A nanobody against a DUF1249 domain-containing protein

The starting design is a nanobody (VHH) that sits across strands and loops of its target, a DUF1249 domain-containing protein, using all three CDRs and part of its framework. Nothing here rests on measurement: every structure and every effect on binding is predicted.

Target sequence: MSAVLDSRQALLPGRFGFLMGLYAENYHRLVRLFAPQELPPGFYLSSVDDGLDVRLQVQERHPYTLELELTYNFVDAHTGQPSPSAQLRMYTDAHVAEALHCHPGRHLWQVLGPFPPAHTVLQHRLRMNGFLSRWLEYLAEQGHSKGTLERLEDHQSPDEALQEPPNEPL

Starting nanobody: ELQLVESGGGLVQAGGSLTVSCAASGFTDRYHSDGWSRQAPGKERELVAYIKVRGSTLYEDTVKGRFTISRDNAKNTLYLQMNSLKPEDTAMYYCARLTLGENGKVYWGQGTQVTVSG

Predicted complex (target, then binder):
């Protein structure tokens, strides 16, 4: 009787430990997908045949972190906004990445209010980072990769405005 | 001021053709994608056709082979050529532009009515 109970004491990660595991998994999935830690700041577009384009913006770089936005470059007719979208932070020294915001209009405080309980915050983060994990795998399955990623010509910092028409004829 | 203005809607017989246009003014963004959506009474707005940034196109299954989206960047105008029109194509047609850049934004037109009778 008592021997059965001893096996359940072992190595069950808490919900916080599971979240840390998602952060590590999402880091590795991002590295495999687009390797954003190797990219200069700017706007990038990934195109696959019969699929939606994906926009990656490398927003800020710091010695051990970078800020990104990952978005389908497509207007969702239902929401009137690009969807899905994720604001991300990668910690290159710790090999973790977190979704700070996923889905338009679903910031933490918009969903949970300004002062949510800690367990509710943890659950919301689990949902967001779980969604991010599945989304990154889906993008890889659709054929998105560093090889499909193209840097869009940006404003030359600090001197130039984007005023030129597109080069492609209809 | 940034604007999208649709035109060319109207009444047409089933099996007929119609072209709707969307004039964009004030836009300076180098990169954009554009599309047509429609909304029939009592239904949700749905994507009809879409031009990606690099010019490749996507179509809703029910309009493939009948509708053609095109873009004239010199005139800053988006077109939807609609052939073999059916009564179920009756809807308000909206153009949209998604600009790329620091804060990519969605712009919508006011819509143009297409009514297919017969």
């Amino acid at each position: 009787m008592s021997a059965v109970l001893d096996s359940r004491q072992a190595l069950l990660p808490g919900r916080f430990g599971f979240l840390m595991g998602l952060y590590a998994e999402n880091y590795h999935r991002l590295v495999r997908l687009f390797a954003p830690q190797e990219l200069p700041p700017g706007f990038y577009l990934s195109s696959v045949d019969d699929g939606l384009d994906v926009r990656l913006q490398v927003q800020e770089r710091h010695p051990y972190t970078l800020e990104l936005e990952l978005t389908y470059n497509f207007v969702d007719a239902h929401t009137g906004q690009p969807s899905p979208s994720a604001q991300l932070r990668m910690y290159t020294d710790a090999h973790v990445a977190e979704a700070l915001h996923c889905h338009p209009g679903r910031h933490l405080w918009q969903v949970l209010g300004p002062f949510p309980p800690a367990h509710t915050v943890l659950q919301h983060r689990l949902r967001m980072n779980g969604f991010l994990s599945r989304w990154l795998e889906y993008l890889a399955e659709q054929g998105h990769s560093k090889g499909t990623l193209e840097r869009l010509e940006d404003h030359q910092s600090p001197d130039e405005a984007l005023q030129e028409p597109p080069n492609e004829p209809l | 001021e940034l604007q999208l203005v649709e035109s060319g809607g109207g009444l047409v017989q089933a099996g007929g053709s119609l072209t709707v246009s969307c004039a964009a003014s004030g836009f300076t963004d180098r990169y954009h994608s554009d599309g047509w959506s429609r909304q029939a009474p009592g239904k949700e707005r749905e994507l009809v056709a879409y031009i990606k940034v690099r010019g490749s196109t996507l179509y809703e299954d029910t309009v493939k082979g009948r509708f053609t989206i095109s873009r004239d960047n010199a005139k800053n105008t988006l077109y939807l050529q609609m052939n073999s029109l059916k009564p179920e194509d009756t809807a308000m047609y909206y153009c949209a532009r998604l600009t790329l850049g620091e804060n990519g934004k969605v712009y919508w037109g006011q819509g143009t009515q297409v009514t297919v009778s017969g």

Numbering runs sequentially along each chain, without an antibody scheme, and residues belong to the nanobody unless marked as the target's. In CDR1, R30 forms a salt bridge with target E153, while Y31 hydrogen-bonds to that residue's backbone and rests on target L152. In CDR2, Y50 meets target N73 and F74, and K52 pairs with target D53 and bonds to the backbone of target V48, D49 and G51. V53 covers target L45, and R54 pairs with target E150. L98 and V106 of CDR3, with framework E44, L47 and W108, line the target loop from N73 to P82.

Each design mutates the parent sequence, meaning the best so far, and only improvements are carried forward.

Design 1 combines Y31T and G101L, and is predicted to bind more weakly than the parent sequence. T31 still touches target L152 but lacks tyrosine's hydrogen bond to the target E153 backbone. The nanobody shifts and R30 loses its salt bridge. L101 reaches target H155, apparently too little to compensate.

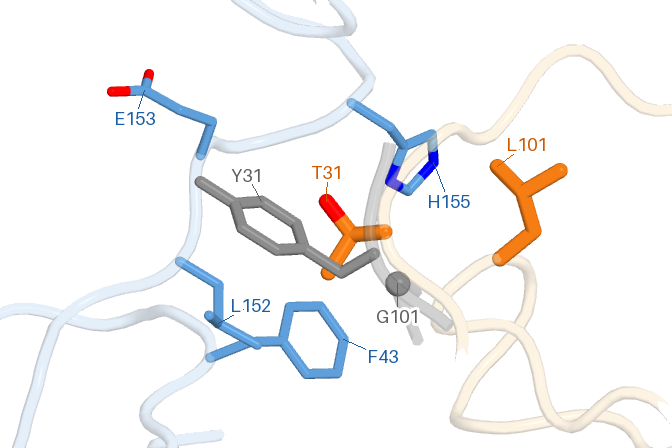
Y31T and G101L near target F43, L152, E153 and H155, with old side chains gray, new ones orange and target residues blue. Throughout, dashed lines are the polar contacts of just the one model drawn; only those that persist from model to model count as bonds in the text.

Design 2 makes R30K and R54K, and the computed call is that binding is flat. K54 keeps the salt bridge to target E150, whereas K30 loses the one to target E153, suggesting that this second pairing is dispensable here.

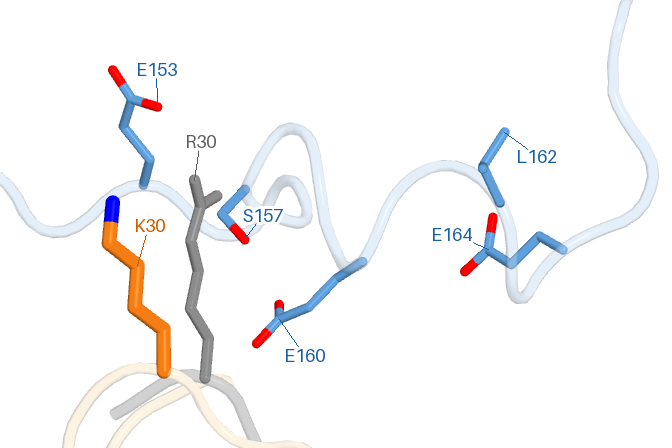
R30K with target E153, S157 and E160.

Design 3 carries L100K, G101V and V106L and, according to the prediction, binds far worse. In the parent sequence, L100 and G101 only graze the target, while V106 lies against target V75 and P82. The variant cannot be placed reliably, so repulsion between K100 and target R55 is only a guess.

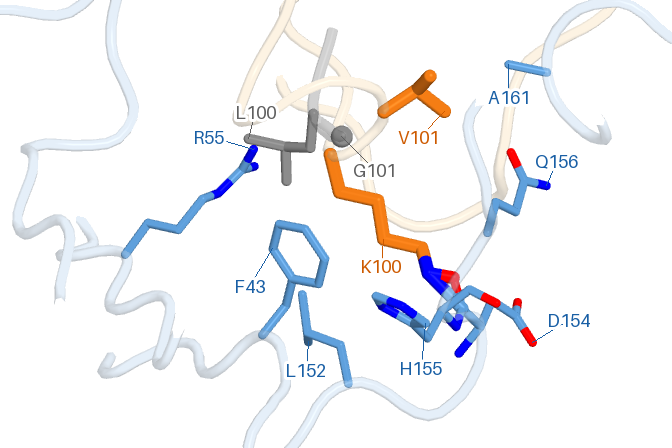
L100K and G101V with target F43, R55 and L152.

Under S33Y, R54W and G101V, design 4, modelled binding is severely impaired. Tryptophan cannot replace the salt bridge from R54 to target E150, and tyrosine may crowd the spot where S33 brushes target N73. No dependable arrangement emerges to test either idea.

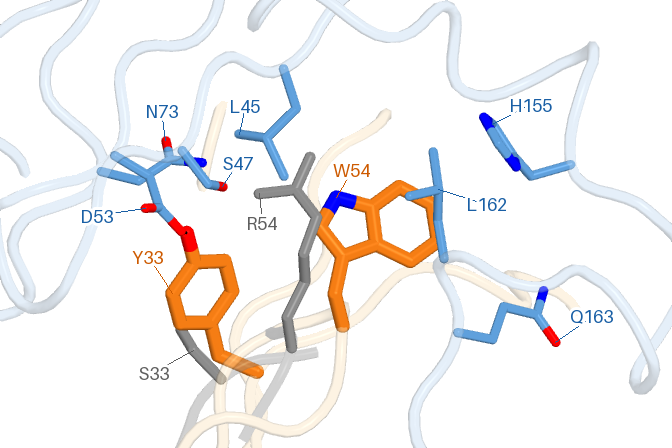
R54W and S33Y with target L45, D53 and N73.

Design 5, with Y50G and K52N, is expected to bind far more weakly than the parent sequence. Glycine removes the ring lying on target F74, and asparagine lacks the reach and charge with which K52 engages target D53 and the nearby backbone. The variant finds no convincing fit, and either loss could be responsible.

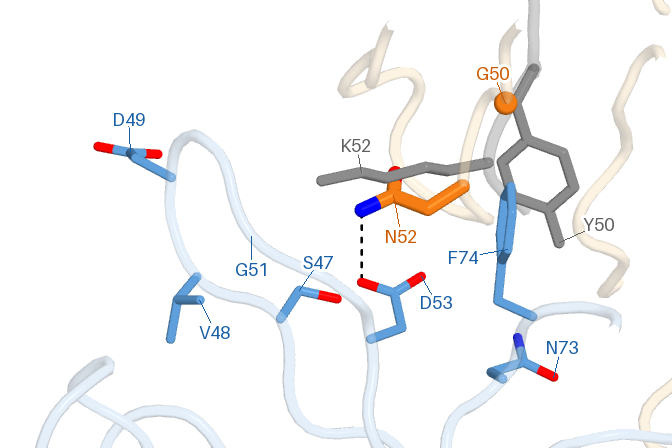
K52N and Y50G with target V48, G51, D53 and F74.

For design 6, with D29E, L100I and G101Y, predicted binding is up. Three nearly idle positions join the interface as the nanobody shifts. E29 touches target H155. I100 nestles against target F43, R55 and L152, and its backbone bonds to target R55. Y101 lies against target F43 and H155 and bonds to the target E153 backbone. The added nonpolar contact and hydrogen bonds plausibly explain the gain, and all three mutations enter the parent sequence.

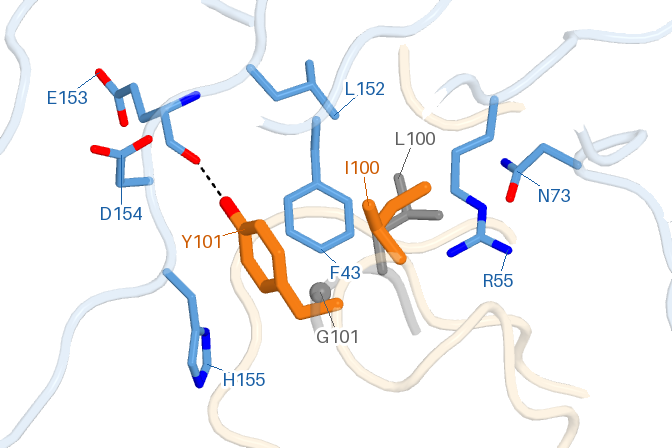
L100I and G101Y with target F43, R55, L152, E153 and H155.

Design 7 introduces R30K, Y31K and L58M, and the prediction has it binding far worse than the new parent sequence. Its placement is uncertain. Since R30K is tolerated in design 2 and L58 only skims target L52, the likeliest cause is losing the Y31 ring from target L152 and E153.

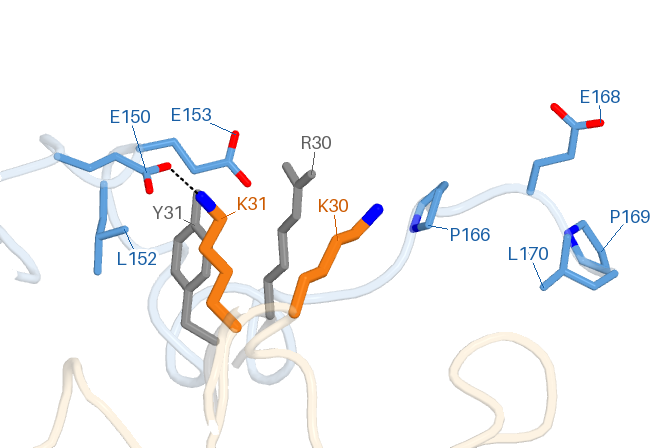
Y31K and R30K with target E150, L152 and E153.

With V53I, R54W and L98N in design 8, computed binding is impaired. I53 stays on target L45, while W54 trades the salt bridge for contact with target L45 and L152. N98 hydrogen-bonds to target N73 and the F74 backbone, but both it and V106 lose target P82. The new bonds, and a salt bridge from K52 to target D53, seem not to repay those losses.

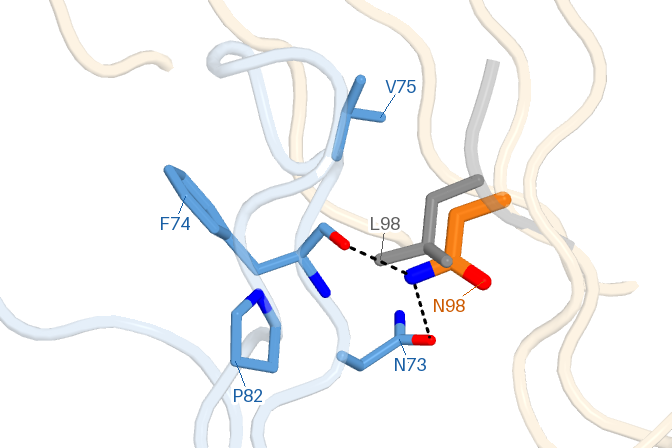
L98N with target N73, F74, V75 and P82.

Design 9 sets R54K, Y101G and N103P against the parent sequence, and the variant is modelled as the weaker binder. K54 still pairs with target E150. G101 gives up the tyrosine's contacts, P103 leans on target R55 in place of a backbone hydrogen bond, and L98 slips off target V75. Any of these CDR3 losses could contribute.

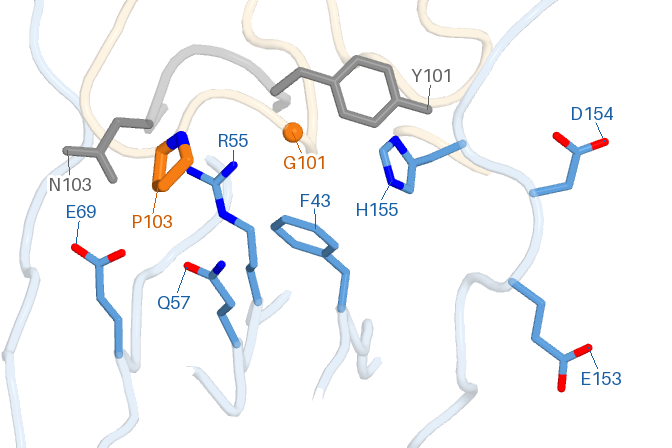
Y101G and N103P with target F43, R55, E153 and H155.

For design 10, with R54K, N103S and G104I, expected binding is down. K54 keeps its salt bridge, I104 gains contact with target R55, T71 and P82, and S33, K52 and L58 also add contacts. However, position 103 loses its bond to target R55 and I100 leaves target F43, so the added bulk may be displacing CDR3.

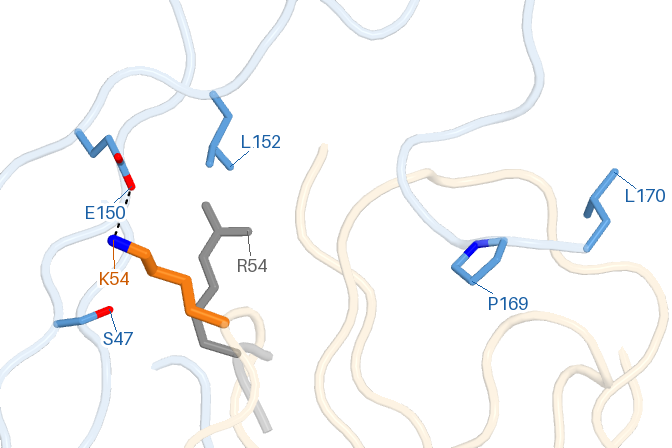
R54K with target S47, E150 and L152.

Design 11 pairs R30L with Y50K and is predicted to bind far worse than the parent sequence. Leucine cannot form the salt bridge to target E153, and lysine puts a charge where a ring meets target F74. No trustworthy complex results, as in design 5, which also replaces Y50.

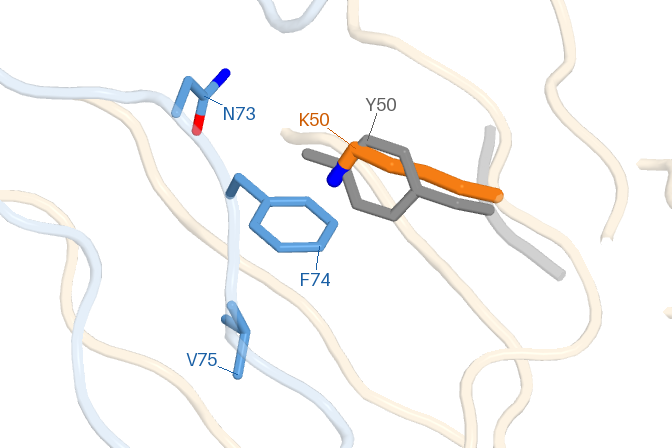
Y50K with target N73, F74 and V75.

Under Y31H and I100M, design 12, predicted binding suffers. Both residues still touch target L152, but H31 loses target E153, and M100 loses target F43 and the backbone bond to target R55. Y101 also lets go of target E153 and H155, which suggests that these neighbouring contacts depend on one another.

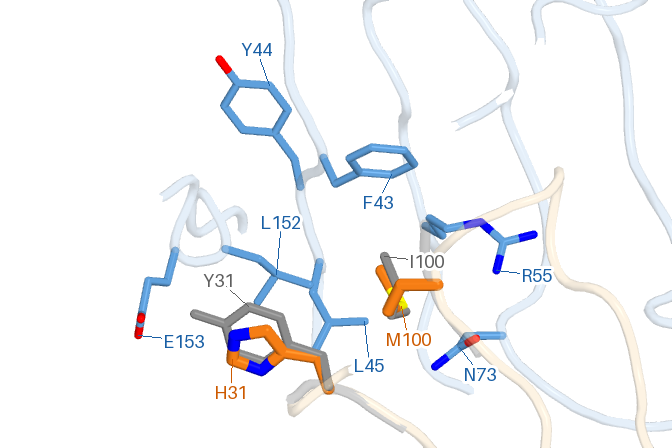
I100M and Y31H with target F43, R55, L152 and E153.

Design 13, with E29D, N103S and V106Y, is computed to bind about the same as the parent sequence, and is not kept. D29 leaves target H155, S103 drops the bond to target R55, and Y106 skims the target loop instead of sitting on its V75, Q81 and P82. The contacts do not explain why this costs so little.

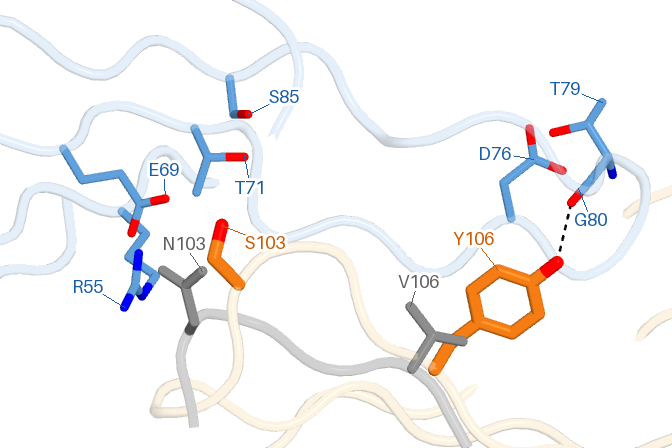
V106Y and N103S with target R55, T71, D76 and G80.

For design 14, with Y101G and K105R, modelled binding goes up. G101 sheds the tyrosine's contacts, and neither lysine nor arginine at 105 holds the target steadily. In the shifted complex, I100 gains target N73 but loses its bond to target R55. These contacts offer no clear reason for the gain. Both mutations are carried forward.

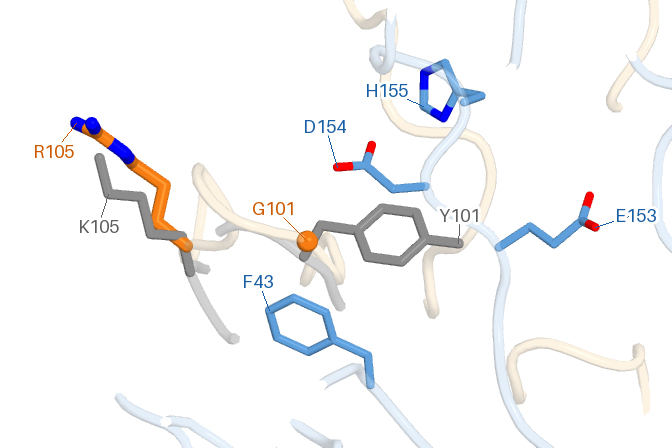
Y101G and K105R with target F43, E153 and H155.

Design 15 brings in R30S, L58Y and L98W and, by prediction, binds far worse. S30 swaps the salt bridge for contacts with target Q156 and S157, Y58 finds no lasting partner, and W98 loses target P82. Despite new backbone bonds elsewhere, Y50 comes off target F74 and I100 off target F43, perhaps because the large tryptophan reseats the nanobody.

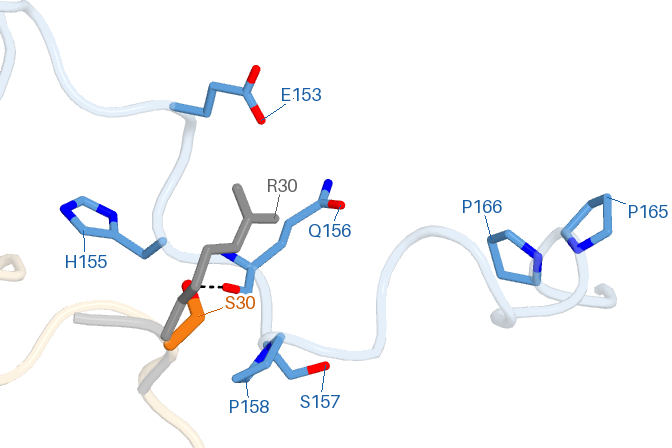
R30S with target E153, Q156 and S157.

Under G101Y, E102G and N103P, design 16, predicted binding is improved. Y101 regains target F43, H155 and the E153 backbone. I100 recovers its backbone bond to target R55, though it no longer presses on target R55 or N73, and R105 settles against target R55 despite their like charges. G102 and P103 make no stable contact, so any contribution from them may come through loop shape. All three mutations are kept.

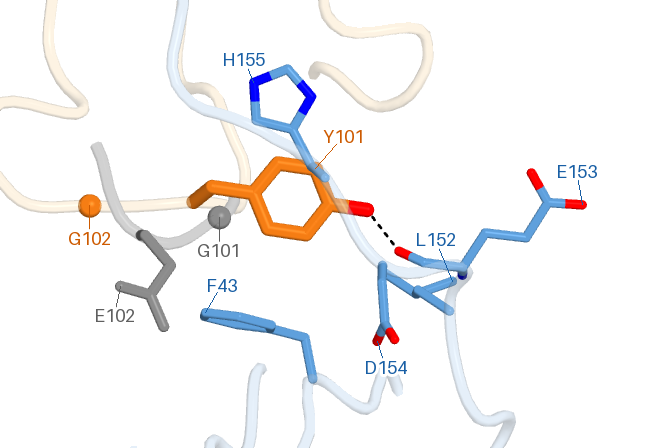
G101Y and E102G with target F43, E153 and H155.

Design 17, with S33Y and I100L, is expected to bind far more weakly than the parent sequence. It has no reliable placement, whereas I100 in the parent fits against target F43 and L152. The starting design docks with L100, and S33Y also appears in design 4, so crowding near target N73 is the stronger suspect.

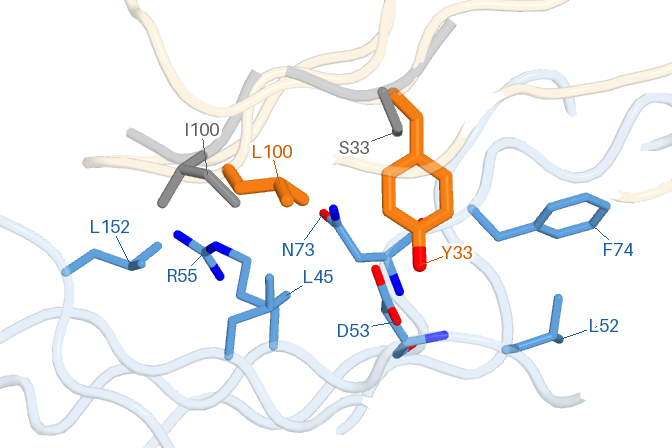
I100L and S33Y, laid onto the parent's pose, with target D53, R55, N73 and L152.

The best overall is design 16, which differs from the start by D29E, L100I, G101Y, E102G, N103P and K105R. It is predicted to bind far better than the starting design, with moderate confidence in the modelled interface.

Final nanobody: ELQLVESGGGLVQAGGSLTVSCAASGFTERYHSDGWSRQAPGKERELVAYIKVRGSTLYEDTVKGRFTISRDNAKNTLYLQMNSLKPEDTAMYYCARLTIYGPGRVYWGQGTQVTVSG

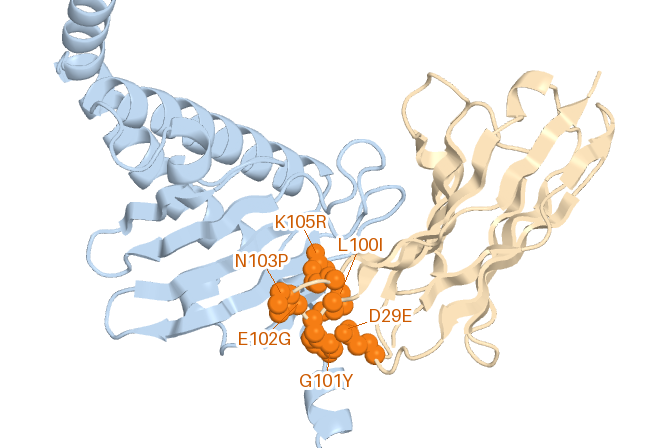
The final complex, with the target pale blue, the nanobody pale orange and side chains that differ from the start as orange spheres.

Because every design changes several residues, preferences at single positions are inferences. The predictions favor nonpolar and aromatic cover over two areas. On the target loop carrying F74, V75 and P82, that means L47, Y50, W108 and a medium-sized hydrophobic residue at 98, with more latitude at 106. Around target F43, L45 and L152, it means tyrosine at 31, valine at 53 and isoleucine at 100. Tyrosine at 101 extends this patch to target H155, but its value seems to depend on the surrounding loop, since one improvement removes it.

Around these areas, the predictions favor K52 reaching the target backbone at V48 and G51, and a positive charge at 54 facing target E150. R105 hydrogen-bonds to target N73 in the final complex, while the R30 salt bridge appears less essential. They disfavor designs that remove the rings at 31 or 50, put a bulky side chain at 33 or 104, place tryptophan at 54, or make position 98 polar or oversized. Extra contacts do not appear to help when they come at the cost of covering target F43, F74 or P82.